Fitting a nanobody to the strand and helix of a STAS domain

An exposed strand beside a helix poses a mixed chemical problem. The strand's backbone offers hydrogen bonds, while the helix presents hydrophobic and polar side chains close together, and any polar group that a binder covers must give up water. Here the site belongs to a STAS domain-containing protein from Flavobacteriaceae, and the binder is a nanobody. All structures and outcomes below are computed predictions, and none comes from an experiment.

Target sequence: MALQISECRGVFSVHGSLHSGNAAILRQHLSAYFVPQKPIILNLGRVKSIDRQASLVLSQLHAFALRKNILLSIIGKENQEILPVMQASKTSYILSNDHF

Starting nanobody: AVQLQASGGGFVQPGGSLRLSCAASGFTVSTAIVGWFRQAPGKEREFVSAIFVHVDMTYYADSVKGRFTISRDNSKNTVYLQMNSLRAEDTATYYCAALYLISSSGGSRAFEFYWGQGTQVTVSS

Backbone model:
Amino acid sequence: MALQISECRGVFSVHGSLHSGNAAILRQHLSAYFVPQKPIILNLGRVKSIDRQASLVLSQLHAFALRKNILLSIIGKENQEILPVMQASKTSYILSNDHF
Amino acid sequence: AVQLQASGGGFVQPGGSLRLSCAASGFTVSTAIVGWFRQAPGKEREFVSAIFVHVDMTYYADSVKGRFTISRDNSKNTVYLQMNSLRAEDTATYYCAALYLISSSGGSRAFEFYWGQGTQVTVSS
């Protein structure tokens, strides 16, 4: 499944499968848009699958954003295709509720 | 159709150098992020280096920092990986991949990720 990303006004919606290879590229792509005090939303609600390594990459991105005071929200807590993997890798804490 | 042609692999002695090329067609590298990945037998594919061409931002895995240099030539729609001070643990199939812009309309941008074919690098005495 090819990874696709759509972006509109700081909302990045991810489609397809995340694995260690493409998660590293996603991290670098998002990092280029990090500007202090500008909200960025990473929407994983349409992701079809994630592997353990990709979930760890996302947790590193989350930690990096916190260290740099970037307003990053990662959403997709209702996505049952990713939640079990993220729970097993102890990274599900990075997922926010869709309501804000 | 999108294609990524990786080339430049080969056999080299430890301490040697190789330059890999990733020639793109079907999209423009100047608006993409292009990366190199590698996979050794029995191991998972791992990130090596990437360049966000439009802002000239480069990234490297810690294991290659200081030895590898990613660069681009927009006129040839090509990204390069210069590999110096090669070690046996650098032996792998090297893949280039890109996250490239497929549409930009109505204030929205869409990107697609594509894997190229690999090129073999073997570092052995």

Numbering runs sequentially along each chain, without an antibody scheme. Every change is made in the binder, whose binding loops are CDR1, CDR2 and CDR3.

The first step changes alanine 50 to leucine in CDR2 and phenylalanine 111 to leucine in CDR3. Ala50 grazes target Ile25, while Phe111 pairs its backbone with target Ile5 and rests against Ile5 and His29. Predicted affinity falls. The variant has no reliable modelled placement, so crowding at 50 and lost aromatic contact at 111 are only possibilities.

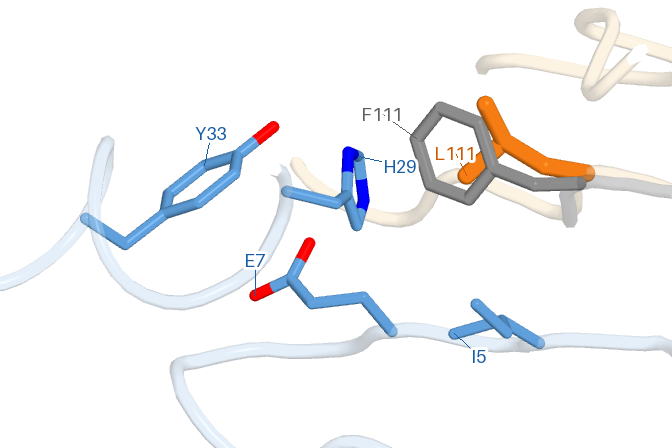
Phenylalanine 111 to leucine, with the old side chain gray, the new one orange and target Ile5, Glu7, His29 and Tyr33 blue. These views use one predicted model apiece and draw its polar contacts as dashes; a bond that most other predictions lack is treated as absent in the text.

Again from the start, step two changes arginine 109 to histidine and phenylalanine 111 to valine. Arg109, near Phe111 in CDR3, makes a backbone hydrogen bond and a salt bridge with target Glu7, and both touches and hydrogen-bonds to target Tyr33. This variant is expected to be a weaker binder. Its contacts are uncertain, and the effects of the two changes cannot be separated here.

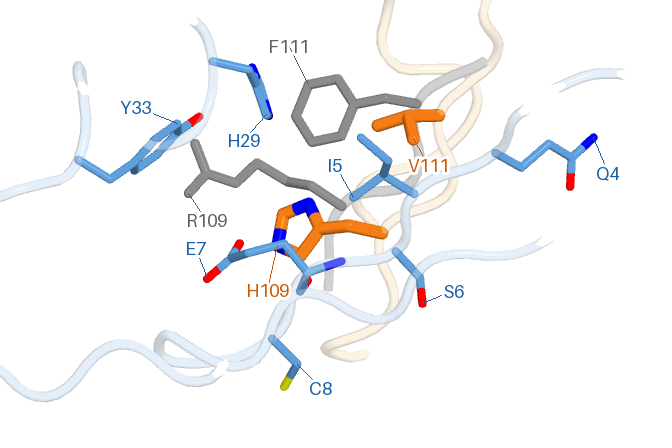
Arginine 109 to histidine and phenylalanine 111 to valine, overlaid on the earlier pose near target Ile5, Glu7, His29 and Tyr33.

Step three changes phenylalanine 113 to arginine. This CDR3 residue pairs its backbone with target Leu3 and nestles among Leu3, Asn22 and Ile25. Predicted affinity falls below that of the start. No dependable complex emerges, but a flexible, charged side chain probably suits this largely hydrophobic patch poorly.

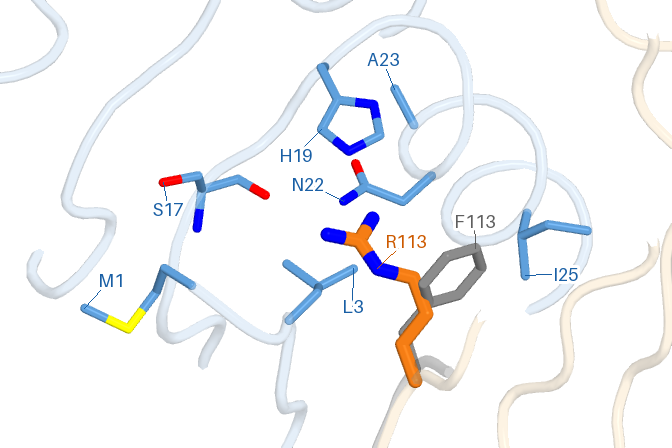
Phenylalanine 113 to arginine, overlaid on the earlier pose near target Leu3, Asn22 and Ile25.

Step four combines glycine 35 to tryptophan in CDR1 with glutamate 112 to valine in CDR3. Gly35 just reaches target Ile25, and Glu112 lies against target Gln4 and hydrogen-bonds to it. The prediction is a weaker binder, with unresolved geometry. Tryptophan may not fit where glycine sits, and a valine side chain cannot form a hydrogen bond.

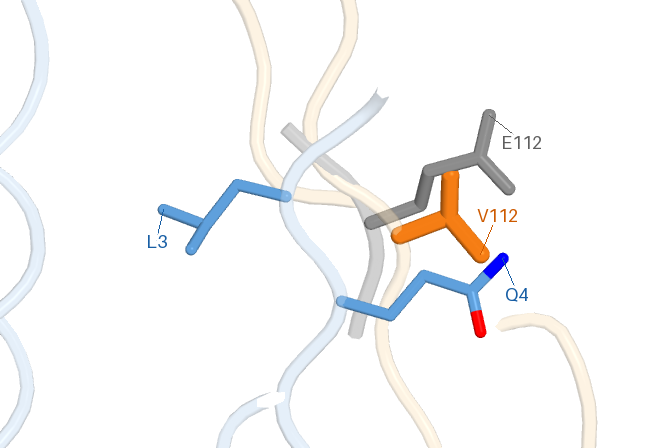
Glutamate 112 to valine, beside target Leu3 and Gln4.

Step five changes tyrosine 59 to asparagine in CDR2 and phenylalanine 111 to glutamine. Tyr59 leans on target Gln28, and Phe111 covers target Ile5 and His29. Predicted affinity drops. The new contacts cannot be trusted, though trading two rings for smaller amides plausibly sacrifices buried surface.

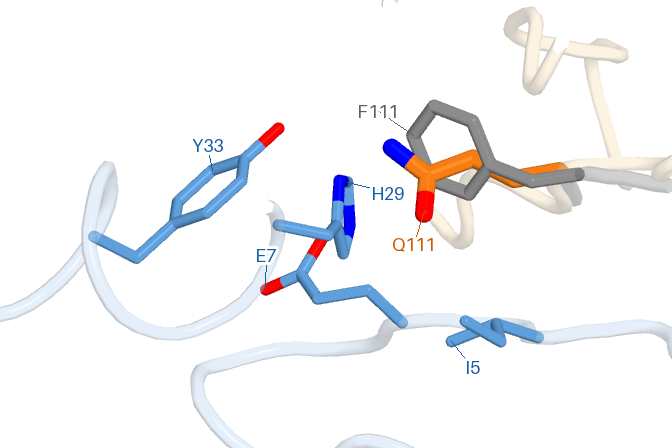
Phenylalanine 111 to glutamine, near target Ile5 and His29.

Step six changes phenylalanine 111 to leucine and phenylalanine 113 to tryptophan. Both original rings span the target's strand and helix, one at Ile5 and His29, the other at Leu3, Asn22 and Ile25. A weaker binder is expected, and the model finds no convincing placement. Both replacements are hydrophobic, which suggests that shape matters as well as greasiness.

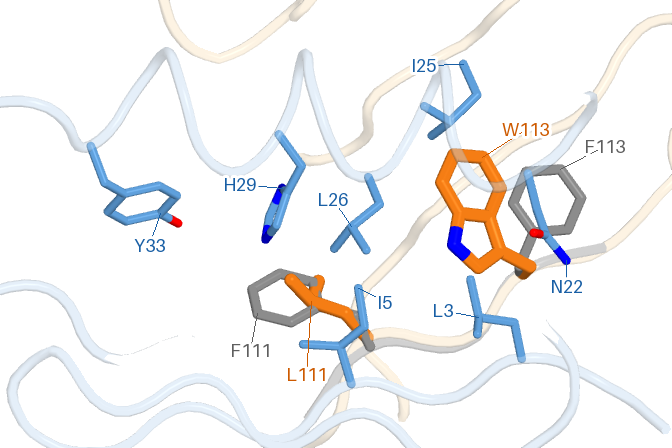
Phenylalanine 111 to leucine and phenylalanine 113 to tryptophan, overlaid on the earlier pose near target Leu3, Ile5, Ile25 and His29.

Step seven pairs tyrosine 59 to leucine with serine 108 to asparagine in CDR3. Tyr59 contacts target Gln28, whereas Ser108 only skims target Glu7 and Cys8. Predicted affinity falls, leaving no clear picture of the interface. Loss of the tyrosine ring could contribute, but that change is not isolated.

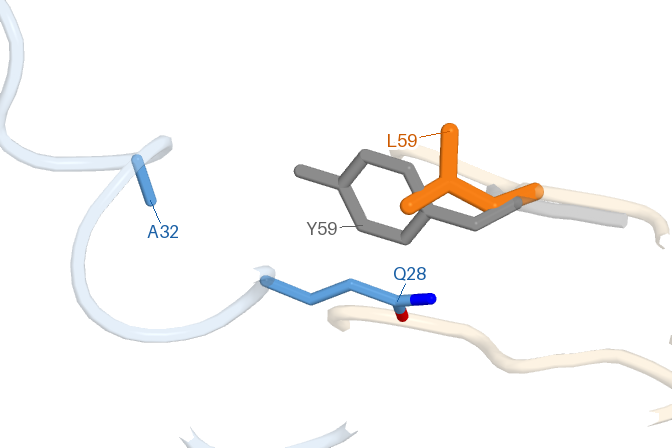
Tyrosine 59 to leucine, near target Gln28 and Ala32.

Step eight changes phenylalanine 52 to methionine and phenylalanine 111 to asparagine. Phe52 in CDR2 sits against target Ala32, and Phe111 against target Ile5 and His29. The variant is expected to bind more weakly, so the start remains the best design so far. Its placement is uncertain, but a short, polar asparagine seems a poor substitute for the ring at 111.

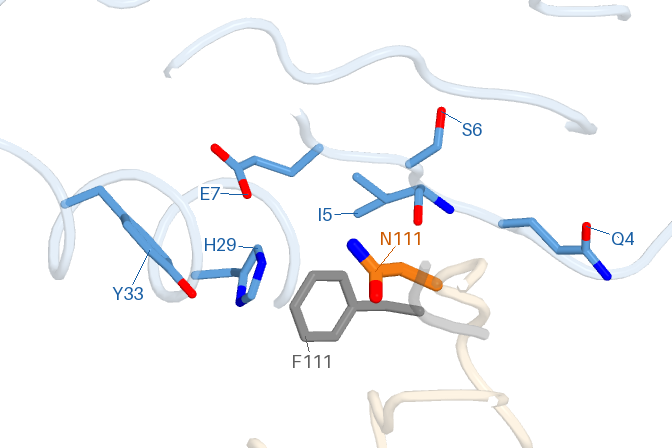
Phenylalanine 111 to asparagine, overlaid on the earlier pose near target Ile5 and His29.

Step nine changes isoleucine 33 to threonine in CDR1, where Ile33 contacts Ile25 and His29 of the target helix. Predicted affinity rises sharply, and this becomes the best design so far. Thr33 keeps both contacts, reaches target Gln28 and hydrogen-bonds to His29. Threonine is branched like isoleucine but smaller, and its hydroxyl probably gives the histidine a polar partner that a hydrocarbon cannot supply.

The surrounding interface also adjusts. Binder Phe52 now meets target His29, and binder Met57 gains a backbone hydrogen bond to target Gln28 and contact with Ser31. Binder Arg45 loses its backbone hydrogen bond to target Ser20, and binder Tyr59 leaves Gln28.

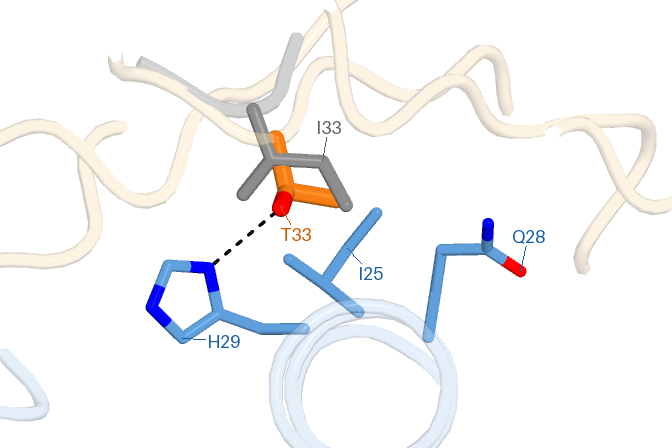
Isoleucine 33 to threonine, beside target Ile25, Gln28 and His29.

With Thr33 carried forward, step ten changes arginine 109 to asparagine and phenylalanine 113 to glutamine. Arg109 engages target Glu7 and Tyr33, and Phe113 meets target Leu3, Asn22 and Ile25. Predicted affinity falls steeply, and no reliable complex forms in the model. This agrees with a need for hydrophobic contact at 113, although Asn109 may share the blame.

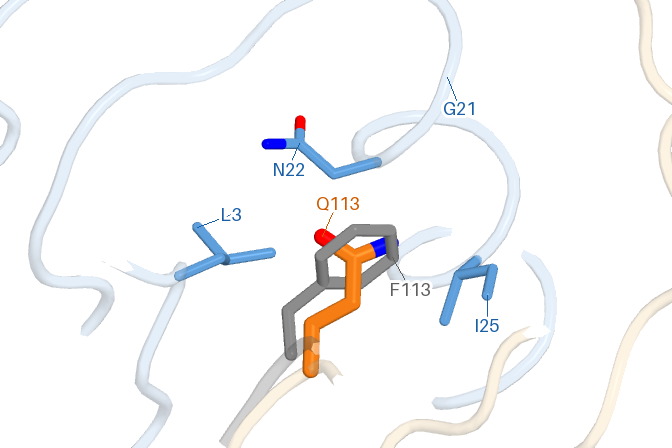
Phenylalanine 113 to glutamine, near target Leu3, Asn22 and Ile25.

Step eleven changes arginine 109 to histidine and phenylalanine 111 to isoleucine, replacing the salt bridge partner of target Glu7 and the ring over target Ile5 and His29. A much weaker binder is expected. With the geometry in doubt, the contacts offer no explanation.

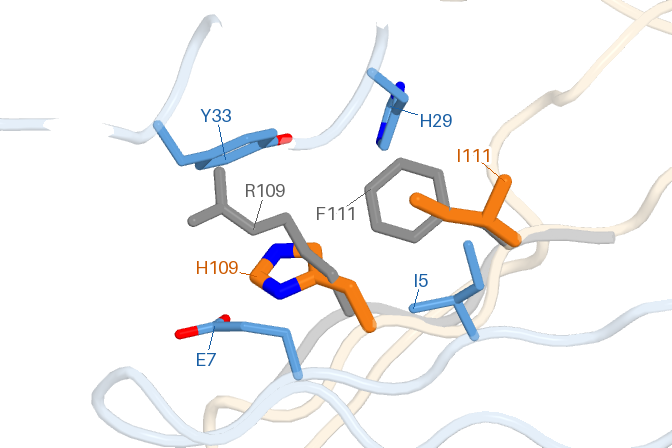
Arginine 109 to histidine and phenylalanine 111 to isoleucine, near target Ile5, Glu7, His29 and Tyr33.

Step twelve changes arginine 109 to histidine alone, at the same contacts with target Glu7 and Tyr33. Predicted affinity is about unchanged, and the change is not kept. His109 preserves the backbone bond to Glu7 but loses the salt bridge and the Tyr33 contact. Those side-chain interactions appear dispensable, which points to the isoleucine at 111 as the source of the previous large fall.

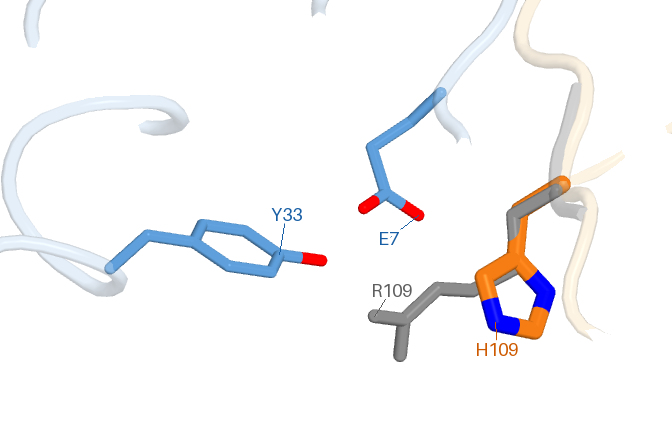
Arginine 109 to histidine, beside target Glu7 and Tyr33.

Step thirteen changes threonine 58 to asparagine, at a CDR2 position that brushes target Gln28. Predicted affinity holds roughly level, so Thr58 stays. Asn58 is just as peripheral, which may explain the tolerance, even though binder Phe111 no longer rests against target Ile5.

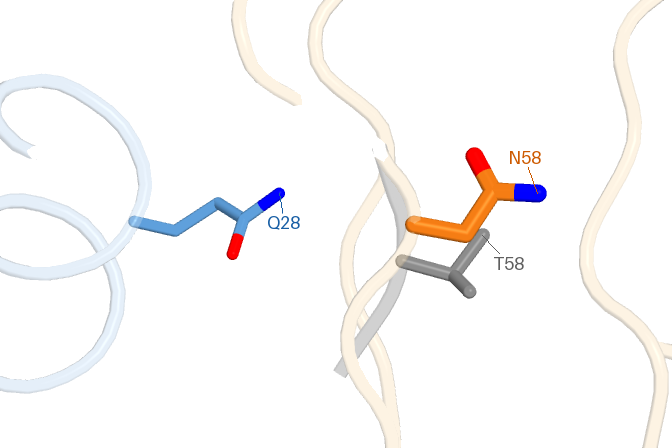
Threonine 58 to asparagine, near target Gln28.

Step fourteen changes serine 108 to methionine, on the fringe of target Glu7 and Cys8. The variant is expected to bind about as well and is set aside. Met108 only grazes target Ser6, Glu7 and Cys8, so its extra length apparently buries little.

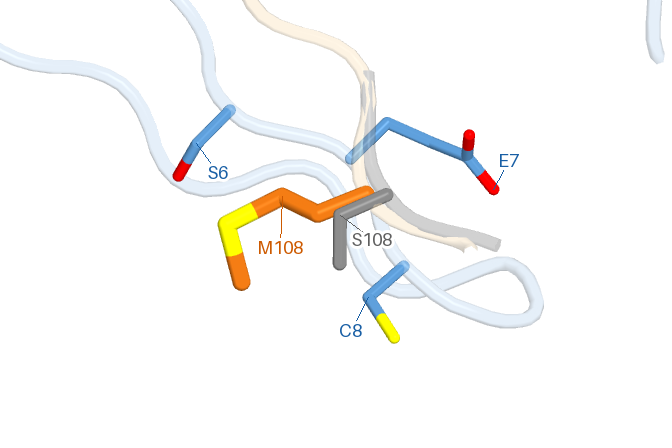
Serine 108 to methionine, near target Ser6, Glu7 and Cys8.

Step fifteen changes phenylalanine 52 to lysine and histidine 54 to arginine, both in CDR2. Phe52 lies against target His29, Ala32 and Tyr33, while His54 has no lasting contact. Predicted affinity rises, and both changes enter the best design so far. Lys52 retains contact with His29 and Ala32, and Arg54 finds no steady partner. The pair adds positive charge, but the contacts do not explain the gain.

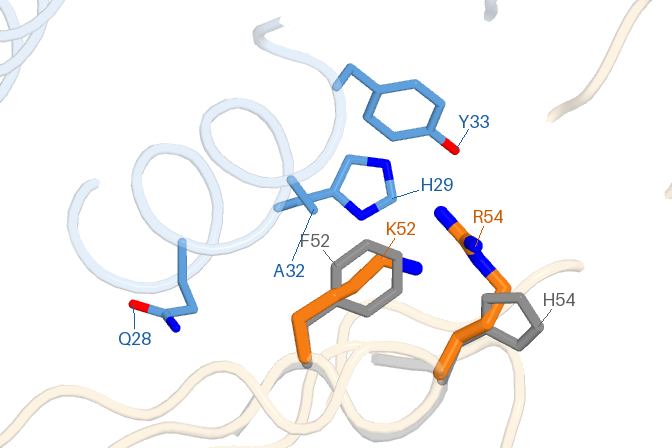
Phenylalanine 52 to lysine and histidine 54 to arginine, near target Gln28, His29, Ala32 and Tyr33.

Step sixteen changes methionine 57 to arginine in CDR2 and arginine 109 to asparagine. Met57 has a backbone hydrogen bond to target Gln28 and lies along Gln28, Ser31 and Ala32; Arg109 engages target Glu7 and Tyr33. Predicted affinity falls a long way.

Arg57 exchanges the methionine's contacts for a hydrogen bond to the backbone of target Ser31. Asn109 keeps the backbone pairing and hydrogen-bonds to Glu7, without the salt bridge or Tyr33 contacts. Binder Tyr59 shifts from target Arg27 to Gln28 and Ser31, and binder Thr33 no longer presses against target His29. A disturbed fit along the helix is a plausible cause, though neither change is tested alone.

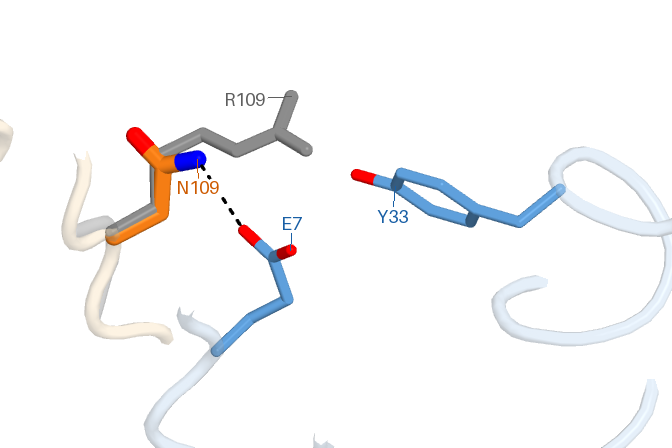
Arginine 109 to asparagine, beside target Glu7 and Tyr33.

Step seventeen changes lysine 52 to glycine and arginine 109 to serine. Lys52 touches target His29 and Ala32, and Arg109 target Glu7 and Tyr33. Predicted affinity barely moves, and neither change is kept. Gly52 only skims target Gln28, binder Met57 stops resting on that residue, and Ser109 retains just the backbone bond to Glu7. Again, the backbone seems to matter more than the charge at 109.

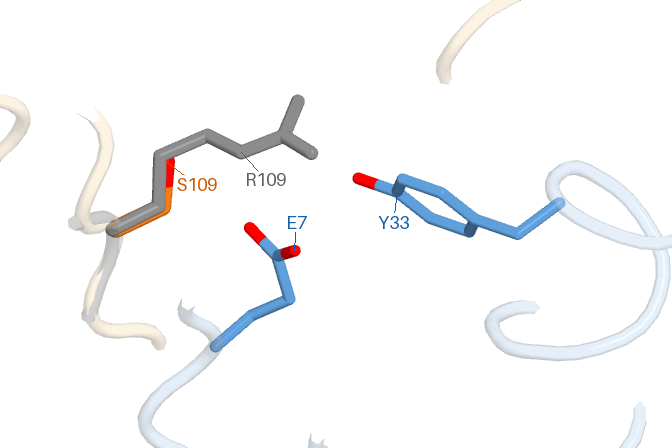
Arginine 109 to serine, beside target Glu7 and Tyr33.

Step eighteen changes lysine 52 to valine and alanine 110 to threonine. Lys52 contacts target His29 and Ala32, while Ala110 in CDR3 lightly touches target Ile5 and Ser6. The result is expected to be a stronger binder and becomes the best design so far. Val52 sits against target Gln28 and Ala32, and Thr110 hydrogen-bonds to Ser6.

Elsewhere, binder Phe37 and Tyr59 gain contact with target Ala24 and Gln28 respectively, and binder Ser108 bonds to the backbone of target Glu7. Target Gln28 loses its Thr33 contact and Met57 hydrogen bond, and target Tyr33 its hydrogen bond from Arg109. Threonine favors extended backbones and may steady the strand pairing, while compact valine may suit the helix surface, but the credit belongs to the pair.

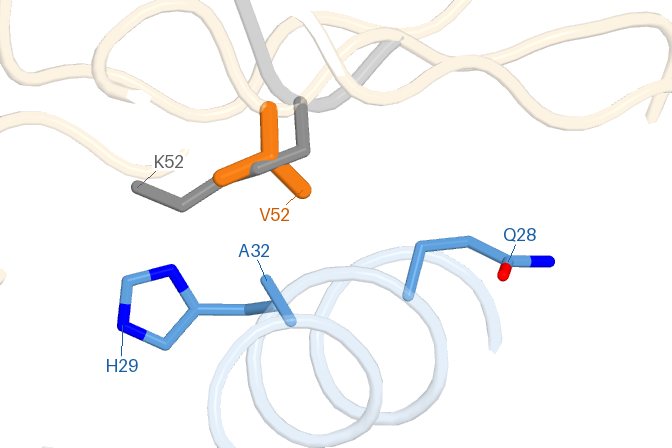
Lysine 52 to valine, near target Gln28, His29 and Ala32.

Step nineteen changes valine 55 to glycine in CDR2 and glutamate 112 to glutamine. Val55 grazes target Ala32, and Glu112 touches target Ala2 and Gln4, hydrogen-bonding to the latter. Predicted affinity falls. Gln112 keeps the Gln4 interactions but loses Ala2, and binder Arg54 now meets target Ala32. Added loop flexibility or the lost charge could be responsible.

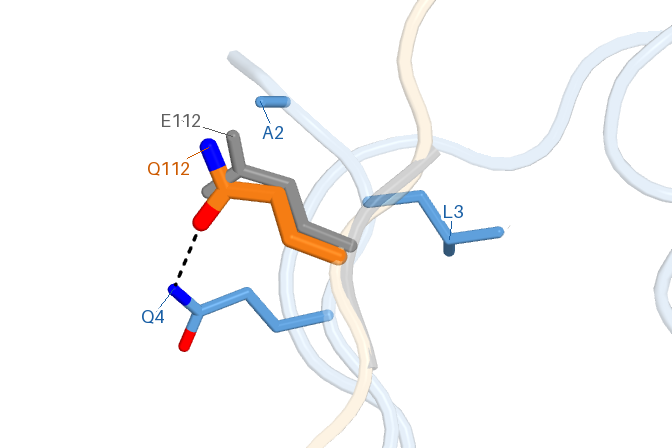
Glutamate 112 to glutamine, beside target Ala2, Leu3 and Gln4.

The best design overall comes from step eighteen. It differs from the start by Thr33, Val52, Arg54 and Thr110, has a confidently modelled interface, and is expected to be a much stronger binder.

Final nanobody: AVQLQASGGGFVQPGGSLRLSCAASGFTVSTATVGWFRQAPGKEREFVSAIVVRVDMTYYADSVKGRFTISRDNSKNTVYLQMNSLRAEDTATYYCAALYLISSSGGSRTFEFYWGQGTQVTVSS

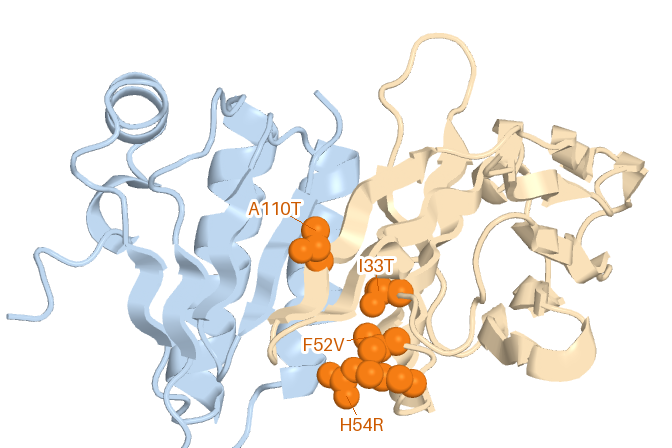
The final complex, with the target pale blue, the binder pale orange and side chains that differ from the start as orange spheres.

Along the target strand, the predictions favor an extended CDR3 whose backbone at 109, 111 and 113 pairs with target Glu7, Ile5 and Leu3. They favor phenylalanine at 111 and 113, reaching across to the helix, with Thr110 and Glu112 hydrogen-bonding to target Ser6 and Gln4. Position 109 can give up its salt bridge, although both variants with asparagine there fare badly.

On the helix, the clearest preference is for threonine at binder position 33, a small side chain that touches target Ile25 and hydrogen-bonds to His29. Binder Phe37, Phe47, Leu99 and Trp115 supply hydrophobic contact, though they are never varied. Met57 and Tyr59 look worth keeping, while position 52 accepts several side chains, with valine in the best combination. The predictions argue against arginine at 113 and, on the evidence of paired changes, against other replacements of either CDR3 phenylalanine, great bulk at 35 and arginine at 57.